Engineer: The target is a JAB domain-containing protein from Wolbachia, possibly just one domain of it.

Target sequence: MRPNRWFQGHESLPDYSEEEKMKIIYFDQKCRLKGEEVFTGTVDKVPFYIREVTRKALIRKATSIIISHNHPEGRLKPSDEDEAVTKDLAKACQTIGIRLLDHIIITSVGYFSFKEQGLL

Starting binder: MIEEIFKNALKKANKIESLDEASKFLGIFYVKHPKLFEKISEEFEEYMKKLSPEEQIEALKEFWKDAYEEAKQ

In silico complex, binder last:
């Protein structure tokens, strides 16, 4: 019988943030997490995100990314701007050889996946 | 709470068929539960690192099953 090696003592509760944040999660070809980039505030700065993904993916030696952002109001459906940003970022990633695996909208009750809904 | 988190995670892990899906699964778990992910990530990476891509998908499912069994304790 093996002792519980991960969850002994002070178990962490889920720490979902209610603040609006945009995250980019970087992975290599062996599904290893190579880092994250966190941005506070607006999700509508498309040129900024394209520039950051281009730069950071090369530095981190990543081959793929996931982007996520939360809607503090709890809405899971993407806005028109969310869809436009996702389309533009996917094109930019394809150009530089980075796979945009998904765009995830996170709320306290669930998530919306662009890929699962055919929008990617 | 921890048990339910890993129960739901295992259901999703069992549907994984590619390394891209594996990366998506890990990314979603990390974003939702970063502290839990940090507790298991070093051991997970060691478990996976010498495996072929085909072996990695099954190993991921086995690891997350083991994590669920640990969470039930």
């Amino acid at each position: 019988m093996r002792p519980n090696r991960w969850f002994q003592g002070h178990e962490s509760l889920p720490d979902y943030s209610e603040e609006e944040k945009m995250k980019i999660i970087y992975f290599d070809q062996k599904c290893r997490l190579k880092g994250e980039e966190v941005f506070t505030g607006t999700v509508d700065k498309v040129p900024f995100y394209i520039r950051e993904v281009t730069r950071k993916a090369l530095i981190r030696k990543a081959t793929s990314i996931i982007i996520s952002h939360n809607h503090p109001e709890g809405r899971l459906k993407p806005s028109d701007e969310d869809e436009a940003v996702t389309k533009d970022l996917a094109k930019a990633c394809q150009t530089i050889g980075i796979r945009l695996l998904d765009h995830i909208i996170i709320t306290s009750v669930g998530y919306f996946s662009f890929k699962e809904q055919g929008l990617l | 709470m921890i048990e339910e988190i890993f129960k739901n995670a295992l259901k999703k892990a069992n549907k994984i068929e590619s390394l891209d899906e594996a990366s998506k699964f890990l990314g979603i778990f990390y974003v939702k539960h970063p502290k839990l992910f940090e507790k298991i990530s070093e051991e997970f990476e060691e478990y996976m690192k010498k495996l072929s891509p085909e072996e990695q998908i099954e190993a991921l499912k086995e690891f997350w099953k083991d994590a669920y069994e640990e969470a039930k304790q």

Analyst: Every structure and binding effect here is computed, and none is measured.

Engineer: What does D20E/Q56M do to the binder in the first trial?

Analyst: It is predicted to be harmful, so the starting design remains the parent. The longer E20 keeps the salt bridge to target R99, and M56 rests against target K30, which Q56 only grazes. However, binder K24 loses its packing on target I66. These small changes do not clearly explain the decline.

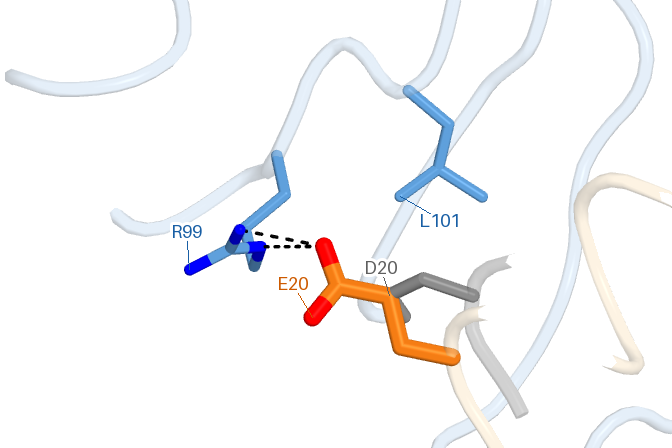
D20E beside target R99 and L101, with the old side chain gray, the new one orange and target residues blue. Here and below, any dashes link polar atoms that lie close in one sampled model; only those that persist from model to model count as bonds in the text.

Engineer: What about M1K/I40S/E70Y?

Analyst: That is a far poorer predicted binder, with no reliable placement on the target. In the parent, M1 touches target L13, I40 lies against target W6, and E70 pairs with target R2 while contacting W6 and F7. Losing nonpolar cover and a charge pair near those aromatic rings could be costly, but the replacements cannot be judged separately.

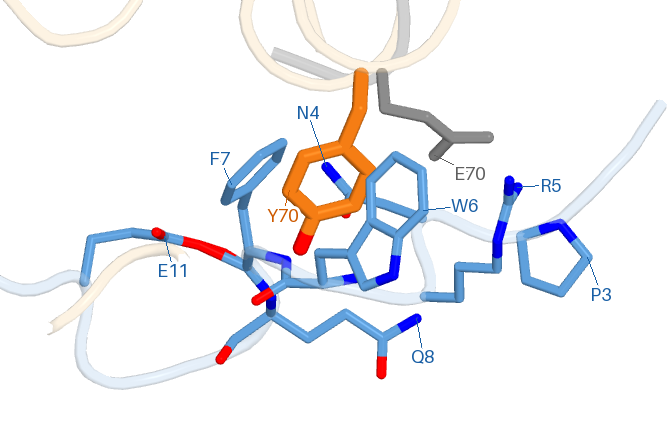
E70Y with target P3, N4, R5, W6, F7, Q8 and E11, the variant laid onto the parent's pose.

Engineer: And K12E/K24F/A67L?

Analyst: It is predicted to bind much worse, and its pose is uncertain. The parent's K12 hydrogen-bonds to target Y111, and A67 sits against target W6. K24, on helix 2, forms salt bridges with target D102 and E116 and a hydrogen bond with S113. Phenylalanine can make none of those bonds, which may be part of the problem.

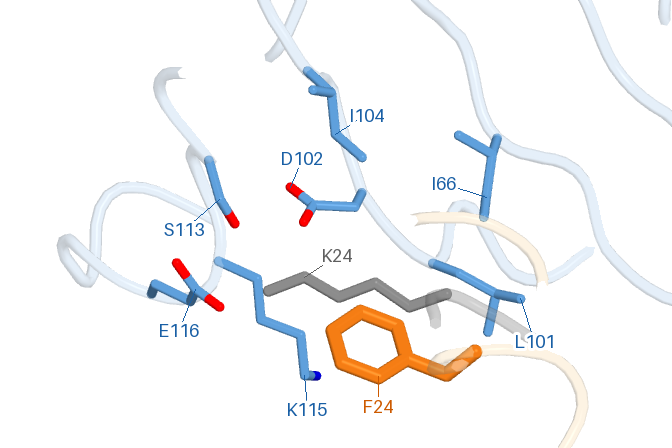
K24F among target I66, L101, D102, I104, S113, K115 and E116.

Engineer: How does D66P/A71V fare?

Analyst: It is predicted to be very harmful, again without a dependable pose. Both positions lie in helix 4, where D66 pairs with target R2 and A71 touches target F7. Proline removes the charge and tends to break helices, while valine adds branching close to the backbone. Either could disturb this end of the binder.

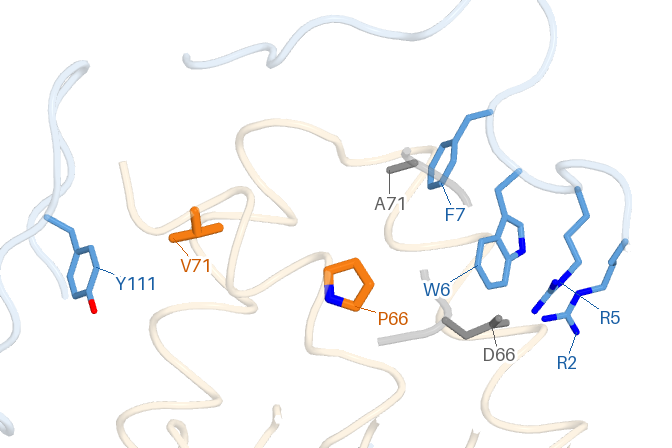
D66P and A71V with target R2, R5, W6, F7 and Y111, the variant laid onto the parent's pose.

Engineer: What happens with K24H alone?

Analyst: It is a better predicted binder and becomes the parent. Histidine gives up lysine's salt bridges and its bond to target S113, but packs against target L101 and D102 and hydrogen-bonds to D102. Binder K12 now pairs with target E116, although L26 and V31 each lose some packing. I infer that a compact polar ring suits this spot, and that it needs no full positive charge.

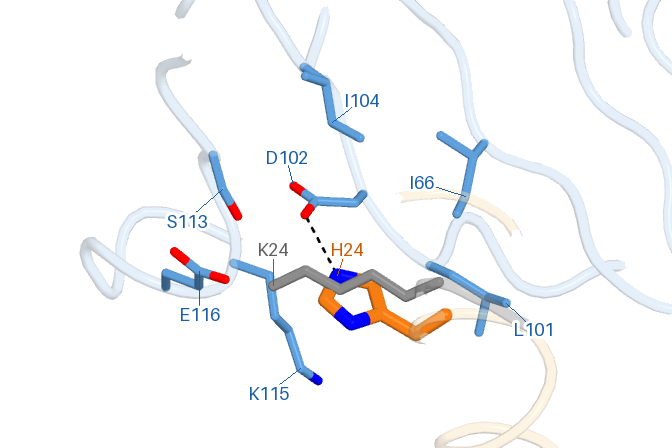
K24H among target I66, L101, D102, I104, S113, K115 and E116.

Engineer: What does E45R/E70Y do to that parent?

Analyst: The pair is predicted to bind far worse. Position 45 only brushes target L33 with either residue. The parent's E70 contacts target R5, W6 and F7, with a salt bridge to R5 and hydrogen bonds involving the backbone, whereas tyrosine keeps only F7. Binder E43 also loses its bonds to target R5 and W6. A weaker hold on the target's N-terminal loop is a plausible cause, though E45R may contribute.

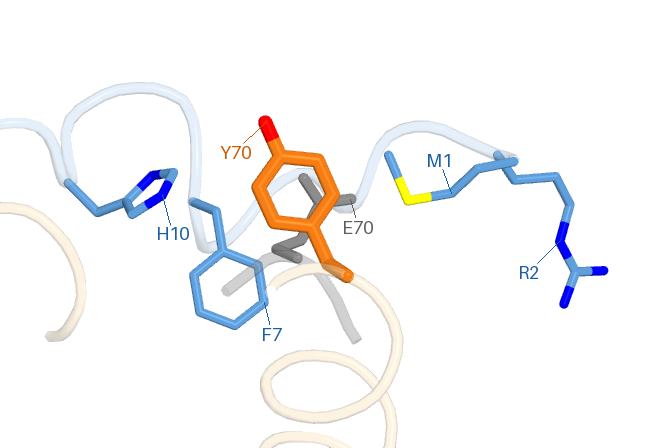
E70Y with target M1, R2, F7 and H10, the old binder laid onto the new pose.

Engineer: What comes of L19P/I40A?

Analyst: A much poorer predicted binder, in a shifted pose. Position 19 hardly reaches target Q29 and C31 before or after, but proline could alter helix 2. On helix 3, I40 covers target W6 and F7, while alanine reaches only F7, and binder E43 loses its salt bridge to R5. Both trials that shrink I40 fare badly, suggesting that its bulk matters, though neither isolates it.

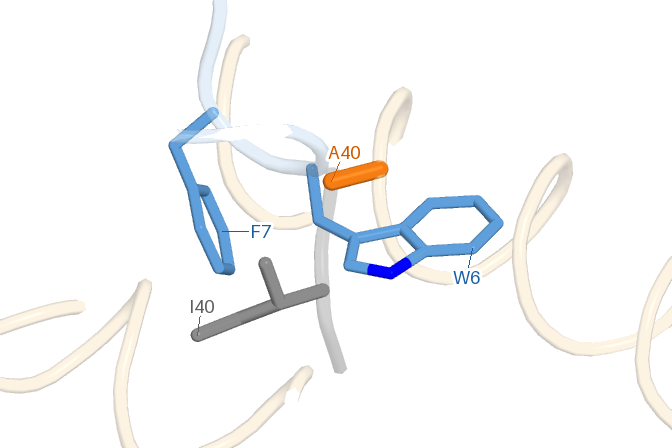
I40A beside target W6 and F7.

Engineer: And K12P/F37H/Q56E?

Analyst: They are predicted to be strongly harmful, leaving no trustworthy pose. In the parent, K12 bonds to target Y111 and E116, F37 leans on target L33, and Q56 meets target K30. A proline in helix 1 or a more polar ring against leucine could each be responsible. Placing an acid near K30 does not rescue the combination.

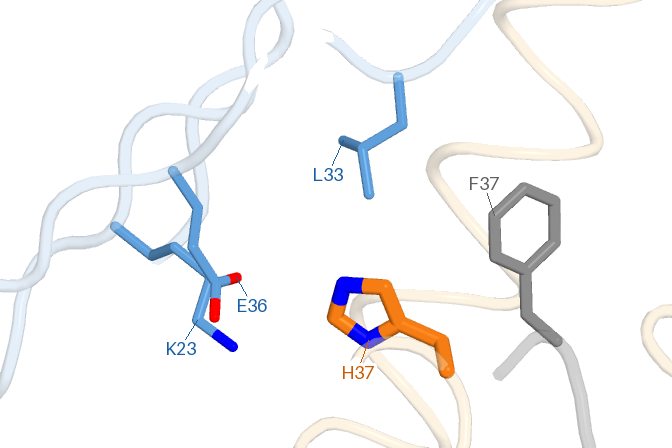
F37H with target K23, L33 and E36.

Engineer: How about V31M/A71I?

Analyst: That design is predicted to bind far worse. V31, on helix 2, faces target S68, I104 and I106 on the strands, and methionine keeps these and adds I25. However, I71 meets target W6 where alanine meets F7, the pose moves, and binder F6 and K12 lose their contacts with target F7 and E116, respectively. The larger side chains may push the binder out of register.

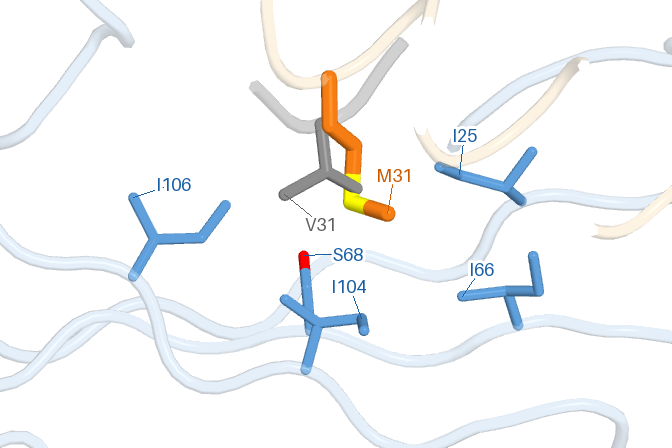
V31M facing target I25, I66, S68, I104 and I106.

Engineer: What is the result of S23A/V31I/S41N?

Analyst: The set is predicted to be helpful, and all three carry into the new parent. A23 keeps serine's contact with target F27 and adds C31. I31 trades target S68 for I25 while keeping I104 and I106. Position 41 has no consistent target contact either way. A closer nonpolar match along helix 2 probably helps, though the credit cannot be divided. Methionine also reaches I25, so that contact alone does not guarantee a gain.

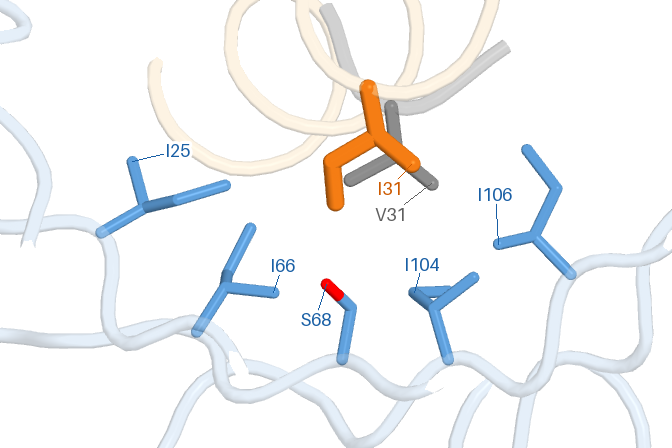
V31I facing target I25, I66, S68, I104 and I106.

Engineer: What about I16V/Q56I?

Analyst: This is a better predicted binder and takes over as parent. Loop position 16 stays clear of the target, while I56 packs against target K30, which glutamine scarcely touches in the parent. Binder E45 and M48 gain packing on target R32, and E45 bonds to the backbone of L33, although E70 loses its salt bridge to R5. The earlier M56 also reaches K30 in a poorer design, so the gain may owe more to helix 3 settling against this target loop.

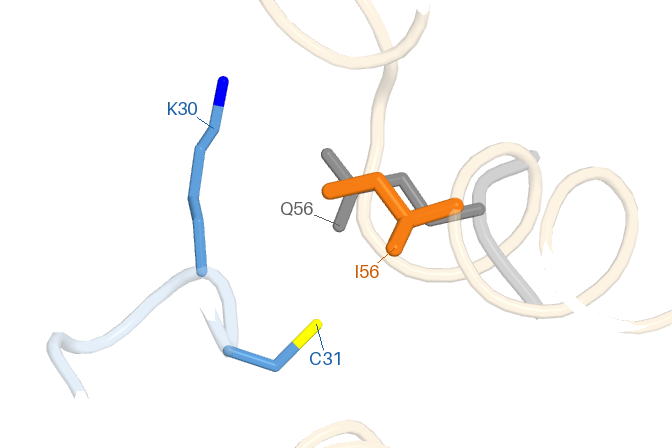
Q56I beside target K30 and C31.

Engineer: What does K12T/E70K do?

Analyst: It is predicted to be harmless but no improvement, so the parent stays. Threonine drops K12's bonds to target Y111 and E116. K70 gives up glutamate's hydrogen bonds to the target backbone but still lies against W6 and F7, and reaches the target's M1 and P3. Unless the effects cancel, neither original charge is essential. Position 70 may chiefly need a flexible chain along both rings, which would also fit the poor tyrosine results.

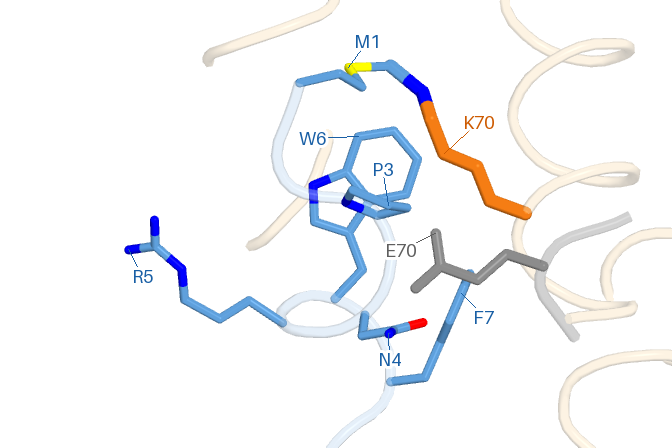
E70K with target M1, P3, N4, R5, W6 and F7.

Engineer: And G27D by itself?

Analyst: It is predicted to bind much worse, and no convincing pose emerges. Binder G27 lies on helix 2, only just touching target F27 and I66. Glycine probably lets the helix approach this nonpolar surface closely, whereas aspartate would wedge in both bulk and charge. A position with little contact can still be very sensitive.

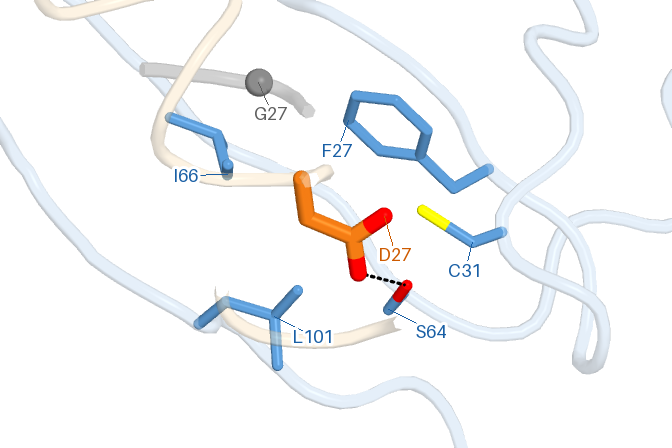
G27D among target F27, C31, S64, I66 and L101.

Engineer: How does K35Y turn out?

Analyst: It is predicted to be neutral and is not kept. K35, on helix 3, rests against target E11, while tyrosine finds no lasting partner. That contact appears to contribute little.

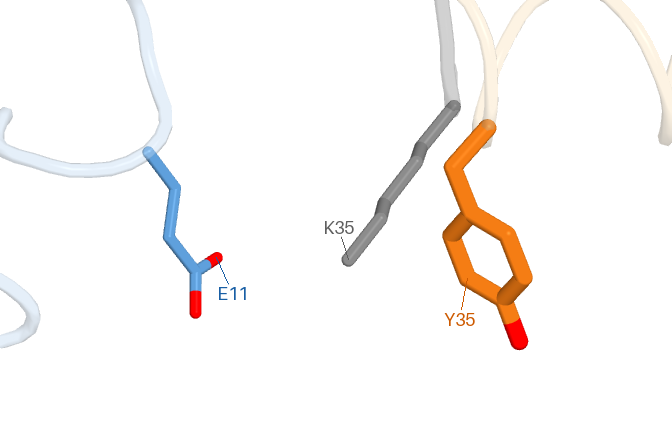
K35Y near target E11.

Engineer: What about L26Y/I31M/E43L?

Analyst: It is a far poorer predicted binder. Y26 only skims target C31, where leucine fits against it. M31 keeps target I25 and I104 but loses S68 and I106. L43 still touches target W6, but cannot reproduce glutamate's hydrogen bond to it or the salt bridge to R5. Any of these losses could matter, and both trials with methionine at 31 hint that a shorter, branched chain fits better.

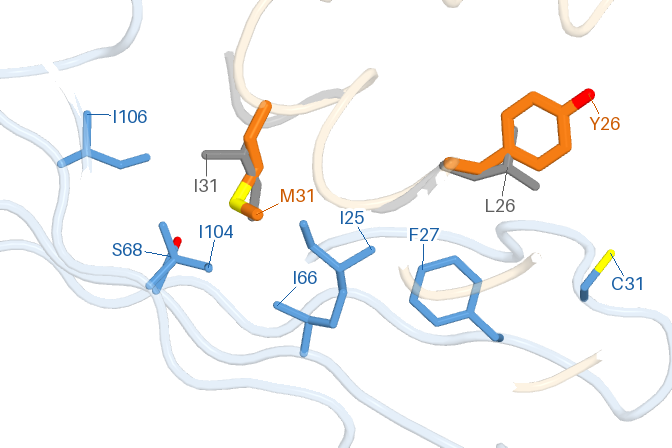
I31M and L26Y with target I25, F27, C31, I66, S68, I104 and I106.

Engineer: And A23D/A67L?

Analyst: The pair is predicted to be harmful. D23 keeps target F27 and C31, adds L101 and hydrogen-bonds to S64, but puts a charge in largely nonpolar surroundings. L67 touches target W6 without alanine's contact to F7, and binder F6 and L36 lose F7 too. The new bond may not repay the cost of burying an acid, or leucine may crowd the target's aromatic pair.

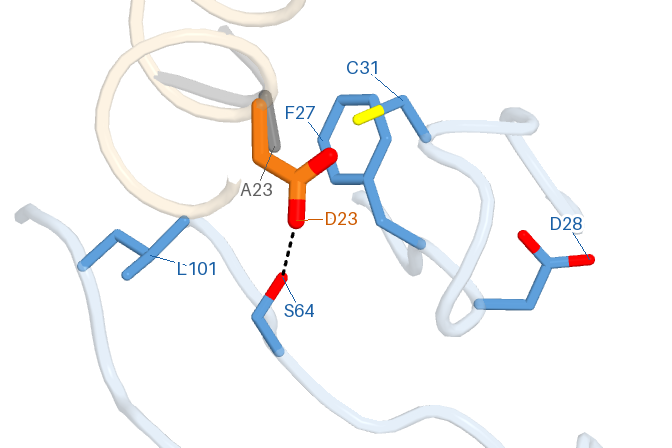
A23D among target F27, D28, C31, S64 and L101.

Engineer: What does L36Y/M48Y give?

Analyst: It is predicted to bind worse and is not kept. Y36 loses leucine's contact with target F7. Y48 keeps target R32 and exchanges C31 for K30, bonding to its backbone, while binder E45 gains a salt bridge to R32. But the pose shifts, and binder F6 leaves target F7 and L26 leaves C31. The added polar bonds apparently do not make up for the lost packing.

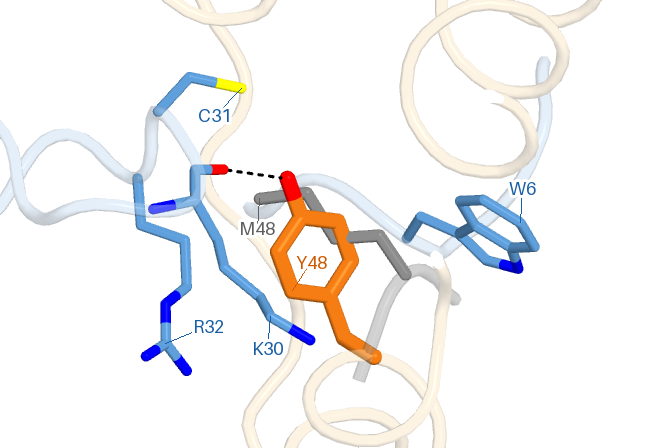
M48Y with target W6, K30, C31 and R32.

Engineer: Which design is best overall?

Analyst: The one carrying I16V/S23A/K24H/V31I/S41N/Q56I. It is predicted to bind far better than the start, with a confidently modelled interface.

Final binder: MIEEIFKNALKKANKVESLDEAAHFLGIFYIKHPKLFEKINEEFEEYMKKLSPEEIIEALKEFWKDAYEEAKQ

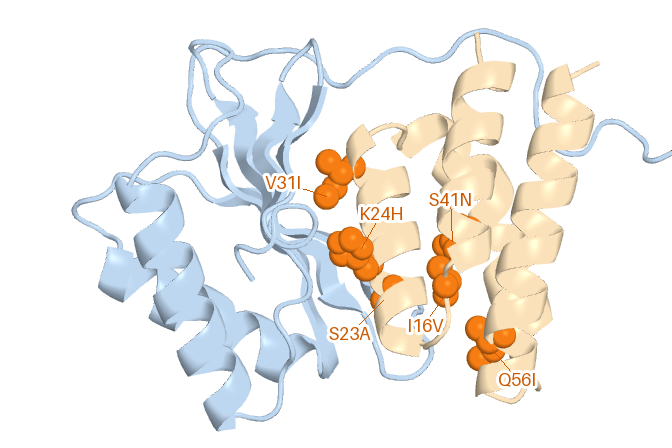
The final complex, with the target pale blue, the binder pale orange and side chains that differ from the start as orange spheres.

Engineer: So what does this target want from a binder?

Analyst: The predictions favor a close, mostly nonpolar fit of helix 2 against the target's strands. That means alanine at 23 by target F27 and C31, glycine at 27, and isoleucine at 31 against target I25, I104 and I106. Binder I28 and Y30 also lie here, though no trial tests them. At the polar edge, H24 suits target D102, and D20 pairs with R99.

Target W6 and F7 form another anchor, covered by binder F6, L36, I40, F63, a small A67 and a flexible residue at 70, while E43 and D66 meet the nearby arginines. Binder E45, M48 and I56 extend the interface over target K30 to L33. Positions 12 and 35 appear more forgiving.

The predictions disfavor aspartate at 27 most clearly. With less certainty, since they come in combinations, they also disfavor helix prolines, aspartate at 23, methionine at 31, smaller residues at 40, larger ones at 67 or 71, and tyrosine at 70.